User: Here is a nanobody designed against a thiol-disulfide isomerase/thioredoxin from Planococcus. How does it sit?

Target: MKSKGVVFVQQLATMDEVKLFEASPDLNFLYVLTTGCGVCHALLPQIEEVFAEYPNIQTRQVNAADISELAGHLSIFTAPVLILFSDGKEILREARFVHIDEFDQKIAKIYKGFYS

Starting binder: QVQLVESGGGLVQAGGSLRLSCAASGITSDILFRAWYRQDPGKQRALVARIFGTGRTDYDDSVKGRFTISRDNAKNTVHLQMNSLKPEDTAVYYCNAFLLDDYPDYWGQGTQVTVSS

This is the structural model for those sequences.
């Protein structure tokens, strides 16, 4: 039986780190949360479980409260926001009340096209 | 409806060149990448080259330095310039477009490339 590992999502702390992560080659996933967000806390473990199945996708998180210009840069109006980038281009976005099975299906299609 | 049409295949002697073209129509969604794959008899299709919307390119190691993928946005066409061809490059070549769409993965019907020794 394959053990499901929960991938720890490394936190970004500065706008420069966010921009470098966005621009990284291939597939990069950013989880945007904010301080005191109960929905963010409840969703993150499920997101980590999803991305355990897609090891070639880099994952990071960022707290919008830590970076004053982040909301303007990424057009953030609520939390959480889930953003997938390819070569600096946002290619998938979900916000707030994410249906995890539908999100996983979207990631799987993109991953298969990219790595198969 | 998305359609991809390959052209430019054929028979060429080893050391020669071919230029494959793939014209696309009906694309209404953002493009993640355009690509060329090859299929050998009895095998699965394998990536040869791709070009992302940003212009970044990937190549299979066996074709680096010999093949060049390029894009002509005005004609909605991608090309594969195949130089210094070898008999092992013989295959059916398929163009591919991967779009940000509910049904993302589109293929042409293929064009035969045959390299004689």
């Amino acid at each position: 039986m394959k053990s499901k590992g929960v991938v720890f999502v490394q936190q970004l702390a500065t706008m420069d780190e966010v921009k470098l992560f966005e621009a990284s080659p291939d597939l990069n996933f950013l989880y945007v949360l904010t301080t005191g967000c109960g929905v963010c806390h409840a969703l993150l473990p499920q997101i980590e479980e999803v991305f355990a199945e897609y090891p070639n996708i880099q994952t990071r998180q960022v707290n919008a409260a830590d970076i004053s210009e982040l909301a303007g840069h990424l057009s953030i109006f609520t939390a959480p926001v889930l953003i997938l980038f390819s070569d600096g281009k946002e290619i998938l976005r979900e916000a707030r009340f994410v249906h995890i099975d539908e999100f996983d299906q979207k990631i799987a299609k993109i991953y298969k096209g990219f790595y198969s | 409806q998305v359609q991809l049409v390959e052209s430019g295949g054929g028979l060429v002697q080893a050391g020669g060149s071919l230029r494959l073209s793939c014209a696309a129509s009906g694309i209404t969604s953002d493009i993640l990448f355009r690509a060329w794959y090859r299929q050998d008899p009895g095998k699965q299709r394998a990536l040869v080259a791709r070009i992302f919307g940003t212009g970044r390119t990937d190549y299979d190691d066996s074709v680096k330095g010999r093949f060049t993928i390029s894009r002509d946005n005005a004609k909605n066409t991608v090309h594969l310039q195949m130089n210094s061809l070898k008999p092992e490059d013989t295959a059916v070549y398929y163009c591919n477009a991967f779009l940000l769409d509910d049904y993302p993965d589109y293929w042409g019907q293929g064009t035969q490339v045959t390299v004689s020794s």

Model: Every structure and binding outcome here is predicted by computation, not measured. Numbering runs sequentially along each chain, without an antibody scheme.

The binder's L32, F33, F52, F98 and L100 cover a nonpolar patch formed by target I91, I110, G113 and F114. Binder R50 hydrogen-bonds to the backbone of target F114, and binder D102 uses its own backbone to bond with target K109. Around these, binder D30 pairs with target K89, T54 with target D87, and R56 with target D26 and D87, while binder D58 lies near target D26. This design is our first template, meaning the best so far.

User: Real talk, is L32G/D102T bad news for binding?

Model: Yes, predicted binding suffers. In the template, L32 in CDR1 rests against target I91 and F114, and D102 in CDR3 bonds to target K109. Glycine removes a nonpolar side chain and may loosen the loop, but the variant has no reliable pose, and neither mutation can be blamed alone.

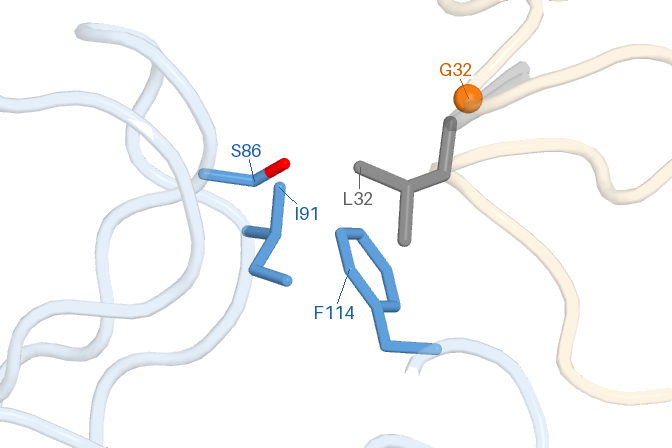
L32G beside target S86, I91 and F114, with the old side chain gray, the new one orange and target residues blue. Here and below, any dashes link polar atoms that lie close in one sampled model; some don't hold up in repeat predictions, and the text doesn't count them.

User: Does Y103F reduce the binder's affinity for the target?

Model: No, predicted affinity increases. Y103 in CDR3 has no lasting contact, whereas phenylalanine settles against target I91, K109 and I110. Binder F98 also reaches target F114. Removing the hydroxyl probably lets the ring enter nonpolar surroundings without burying a polar group. Y103F joins the template.

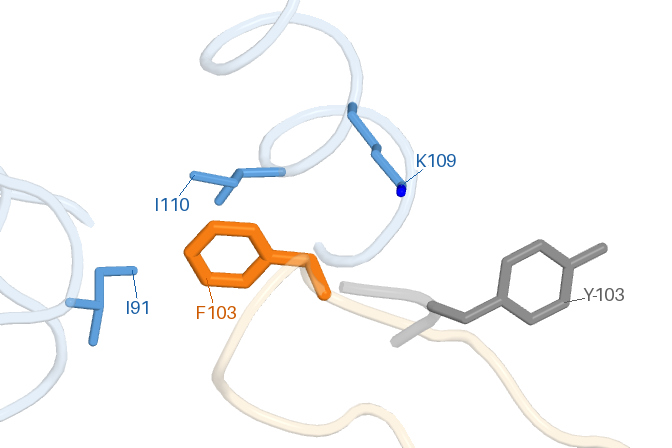
Y103F with target I91, K109 and I110, the earlier binder overlaid on the variant's pose.

User: Categorise R56K/F103N: affinity-enhancing, affinity-reducing, or affinity-neutral.

Model: Strongly affinity-reducing in the prediction, with no dependable pose. R56 in CDR2 normally lies against target P25 and forms salt bridges with D26 and D87. Lysine keeps the charge but lacks arginine's broad hydrogen-bonding head, while asparagine replaces the newly seated F103 ring with a small polar group. Either could account for the drop.

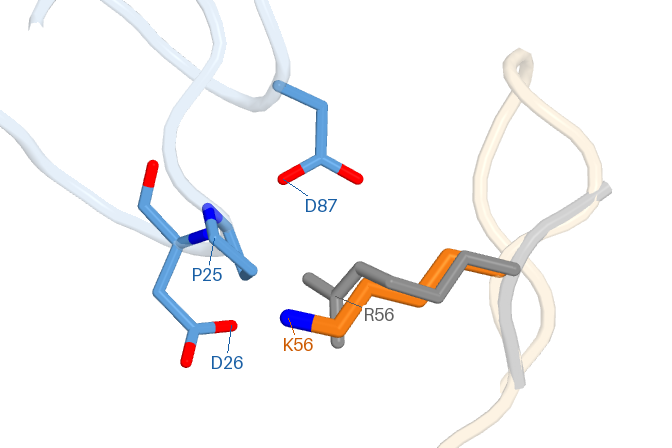
R56K overlaid on the template's pose, near target P25, D26 and D87.

User: If the template acquires L32H/D102I, which direction would binding move?

Model: Sharply downward, the modelling suggests. Histidine offers a polar ring where leucine meets target I91 and F114, and branched isoleucine may disturb the CDR3 backbone that bonds to target K109. Both ideas are tentative, since no convincing bound arrangement emerges.

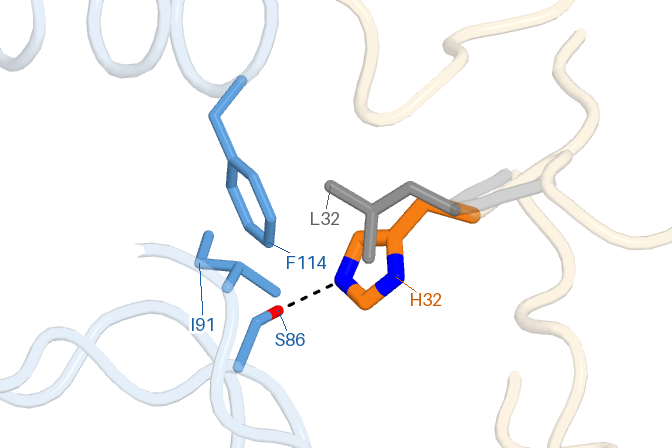
L32H beside target S86, I91 and F114.

User: Suppose L32I/L100R were introduced. What would happen to binding?

Model: It is predicted to improve. I32 preserves the nonpolar contact with target I91 and F114. In CDR3, L100 lies against target K89 and I91; arginine keeps the I91 contact and adds a hydrogen bond to the backbone of target E90. Its long stem and polar tip plausibly suit this strand. Binder F52 also gains contact with target D87. The mutations share the result, and both enter the template.

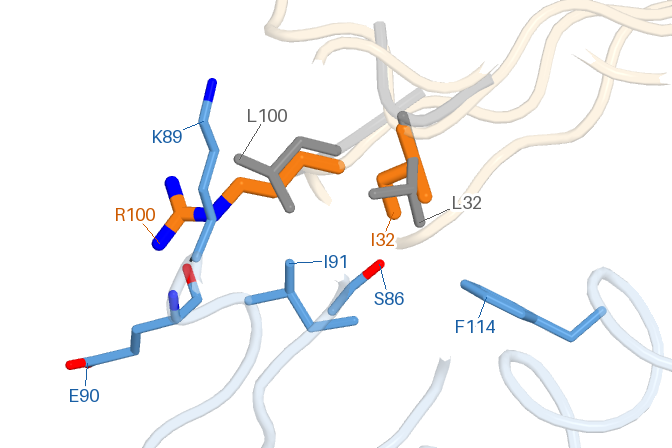
L32I/L100R among target S86, K89, E90, I91 and F114.

User: Is D58K/P104E something I'd regret ordering, binding-wise?

Model: No, it improves predicted binding. In CDR2, D58 places a negative charge near target D26, and lysine turns that likely repulsion into a salt bridge. In CDR3, P104 has no stable contact, while glutamate lies along target K109 and pairs with its charge. Binder R50 adds a bond to the backbone of target G113 and F98 picks up target I110, though F103 leaves target K109. Better charge matching is the likely reason, with each mutation's share unknown. Both are carried forward.

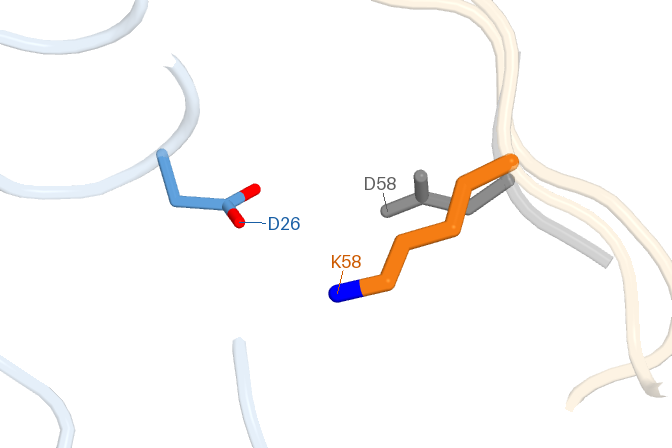
D58K beside target D26.

User: Real talk, is I32Y/R56N bad news?

Model: Yes, modelled binding suffers badly, and the binder finds no trustworthy placement. Tyrosine may be too bulky for isoleucine's place against target I91 and F114. Short, neutral asparagine cannot reproduce arginine's salt bridges to target D26 and D87. The effects cannot be separated.

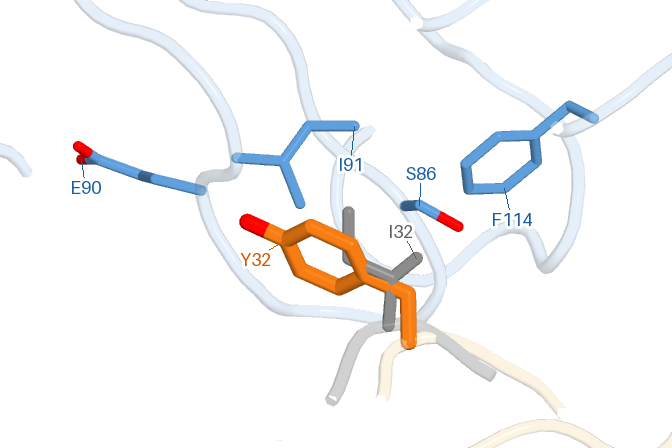
I32Y with target S86, E90, I91 and F114.

User: Does T28I/D30E reduce affinity?

Model: No, computed affinity seems steady. Both sit in CDR1, where position 28 makes no consistent contact before or after. In the current template D30 no longer holds target K89, and the longer glutamate reaches it to form a salt bridge. That brings the pair no clear benefit, so the template stands.

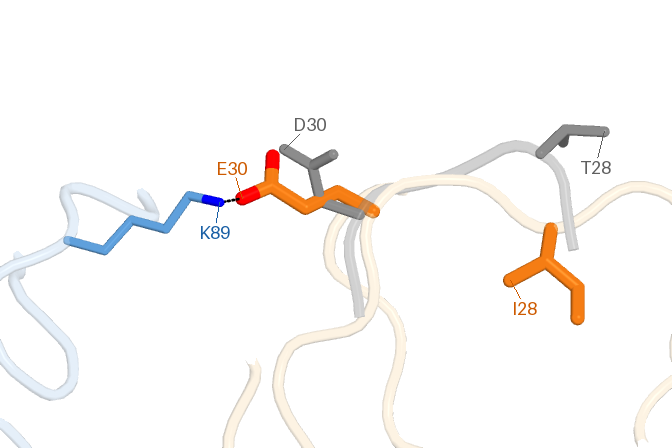
T28I/D30E with target K89.

User: How would you categorise I32T/R50V: enhancing, reducing or neutral?

Model: Affinity-reducing by a large predicted margin. Threonine makes the contact with target I91 and F114 smaller and more polar. Valine in CDR2 cannot supply R50's hydrogen bonds to the backbone of target G113 and F114. Both may undermine the hold around F114, though there is no credible pose to check.

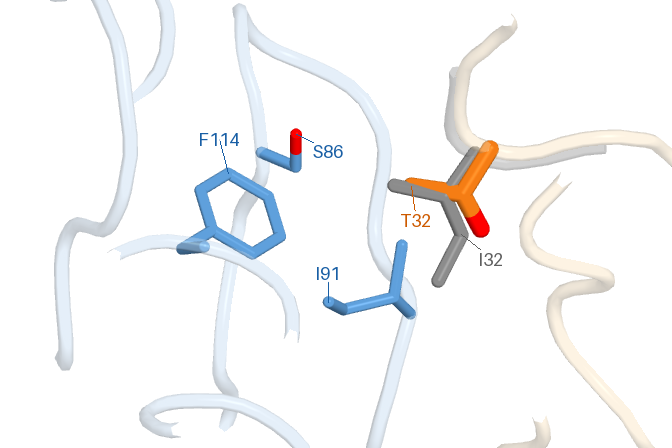
I32T overlaid on the template's pose, beside target S86, I91 and F114.

User: Hypothetically, which way would F33Y/F103W move binding?

Model: Far downward, according to the prediction, leaving no well-defined complex. F33 in CDR1 covers target G113 and F114, while F103 now nestles among target I91, L92 and I110. Both replacements stay aromatic but add bulk and a polar group, so at least one site may be too snug for that.

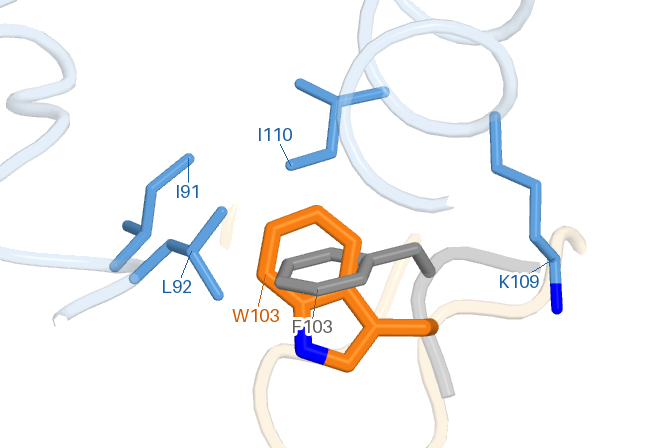
F103W overlaid on the template's pose, with target I91, L92, K109 and I110.

User: Suppose the binder carried F52Y/D102V. What happens?

Model: Binding is expected to weaken greatly. At 52 in CDR2, tyrosine keeps the contact with target F114 but loses D87. Valine at 102 only grazes target K109, and the backbone hydrogen bond disappears. This suggests that even a backbone bond can depend on the side chain, although the cost of each mutation is unresolved.

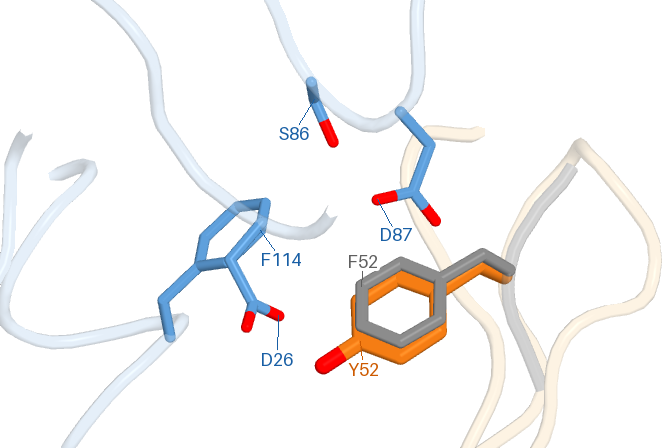
F52Y among target D26, S86, D87 and F114.

User: Would I regret ordering R34M/R100L?

Model: Probably; predicted binding gets worse. Leucine still touches target I91 but gives up R100's hydrogen bonds to the backbone of target E90 and I91, and binder F103 slips off target L92. That supports a role for arginine's polar tip. Position 34 in CDR1 has no persistent contact either way, but could matter indirectly.

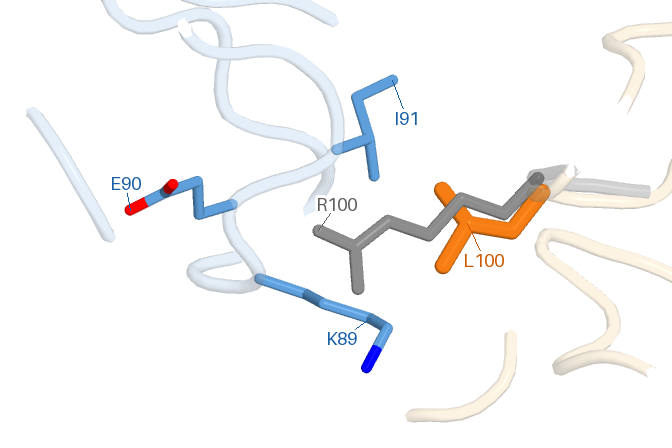
R100L beside target K89, E90 and I91.

User: Real talk, is D30E alone bad news for binding?

Model: No, the prediction is neutral news. Glutamate again forms a salt bridge with target K89 that the template's aspartate lacks. Perhaps shedding water and immobilising flexible side chains cancels the attraction. The template keeps D30.

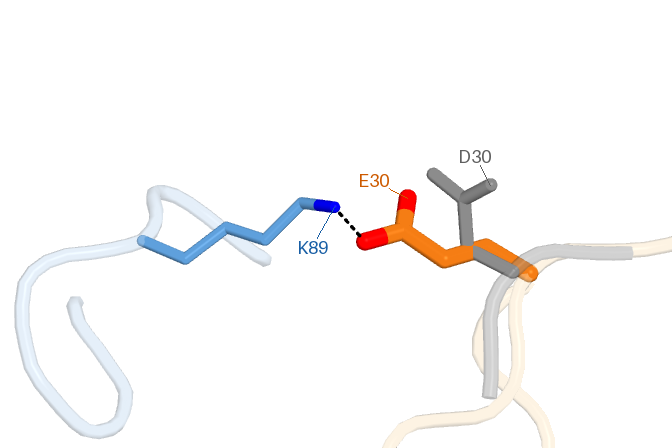
D30E beside target K89.

User: Does F103T reduce the binder's affinity?

Model: Yes, predicted affinity falls steeply. The ring's packing against target I91, L92 and I110 vanishes, and threonine merely brushes target E102, Q105, K106 and K109. The losses spread: binder F33 leaves target G113, F98 leaves target F114, and R100 loses its bond to target E90. As this is a single mutation, it points to F103 as an anchor that helps seat its neighbours.

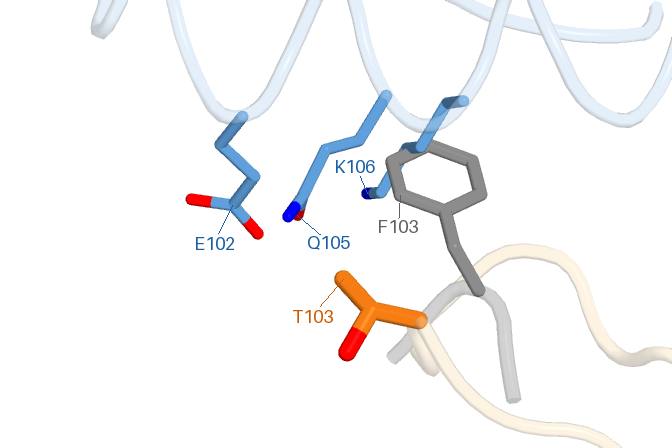
F103T with target E102, Q105 and K106, the template overlaid on the variant's pose.

User: Categorise F33M: affinity-enhancing, reducing or neutral.

Model: Affinity-reducing, as modelled. Methionine touches target G113 and F114 just as phenylalanine does, and binder F103 even regains target K109, so the contacts don't explain the decline. A flat, rigid ring may simply fit over the glycine better than a flexible chain.

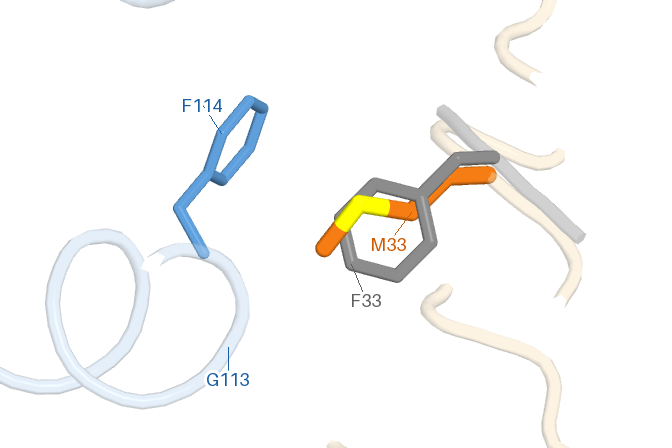
F33M against target G113 and F114.

User: If the template acquired T54R/K58H, where would binding go?

Model: Downward, by prediction. T54 in CDR2 touches and hydrogen-bonds to target D87, whereas the longer arginine bonds to the backbone of target G88. Histidine, usually uncharged, loses K58's salt bridge to target D26. The new bond apparently fails to make up for releasing these acidic residues.

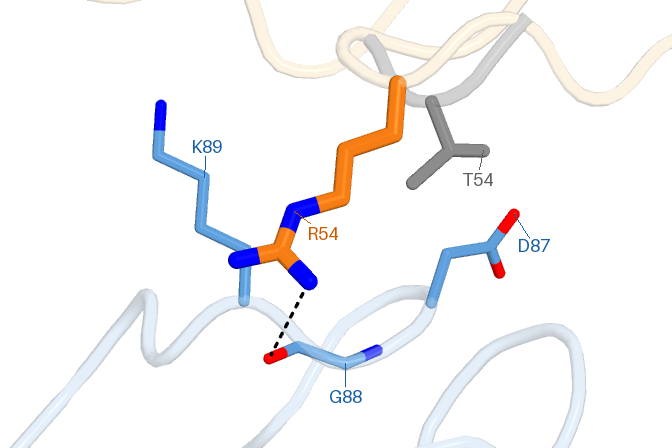
T54R near target D87, G88 and K89.

User: Suppose R50F/D105L were introduced. How would binding respond?

Model: It is predicted to weaken severely, with no reliable docking. Phenylalanine cannot donate R50's hydrogen bonds to the backbone of target G113 and F114. D105 in CDR3 only skims target G113, making R50F the likelier cause, though D105L could alter the loop.

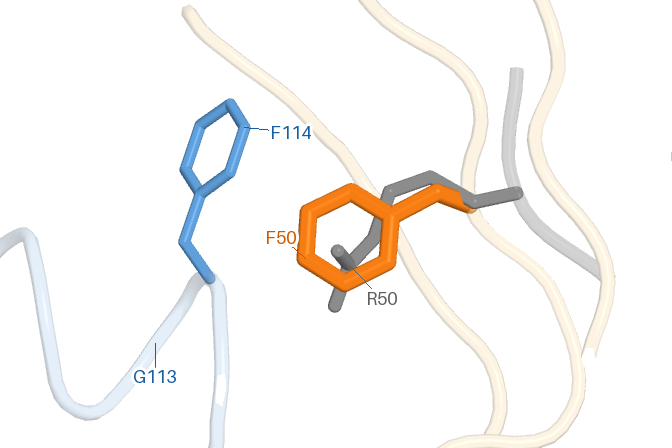
R50F beside target G113 and F114.

User: Which design comes out best overall?

Model: The one carrying L32I/D58K/L100R/Y103F/P104E. Its predicted binding is far better than the starting design's, and its interface is modelled with confidence.

Final binder: QVQLVESGGGLVQAGGSLRLSCAASGITSDIIFRAWYRQDPGKQRALVARIFGTGRTKYDDSVKGRFTISRDNAKNTVHLQMNSLKPEDTAVYYCNAFLRDDFEDYWGQGTQVTVSS

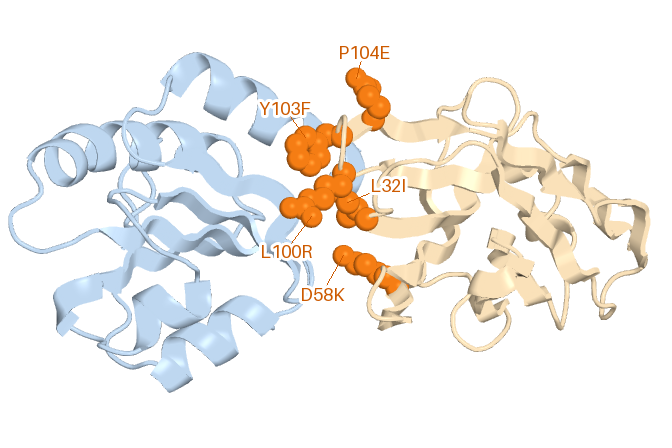
The whole final complex, with the target pale blue, the binder pale orange and side chains that differ from the start as orange spheres.

User: So what does this target want from a binder?

Model: The predictions favor a closely fitted nonpolar centre. Binder F103 sits against target I91, L92 and I110, while I32, F33, F52 and F98 surround target F114. The clearest evidence comes from single mutations: phenylalanine outperforms tyrosine and threonine at 103, and methionine at 33.

Around that centre, they favor arginines at binder 50 and 100 that hydrogen-bond to the target's backbone, along with complementary polar partners: binder T54, R56 and K58 facing target D26 and D87, and binder E104 and the D102 backbone facing target K109. These preferences rest on paired mutations, so they are less certain individually.

The predictions argue against shrinking, enlarging or adding polarity to the central side chains, replacing the interface arginines, or setting an acid beside target D26. An extra salt bridge is not automatically useful: the one from binder position 30 to target K89 leaves predicted binding about the same.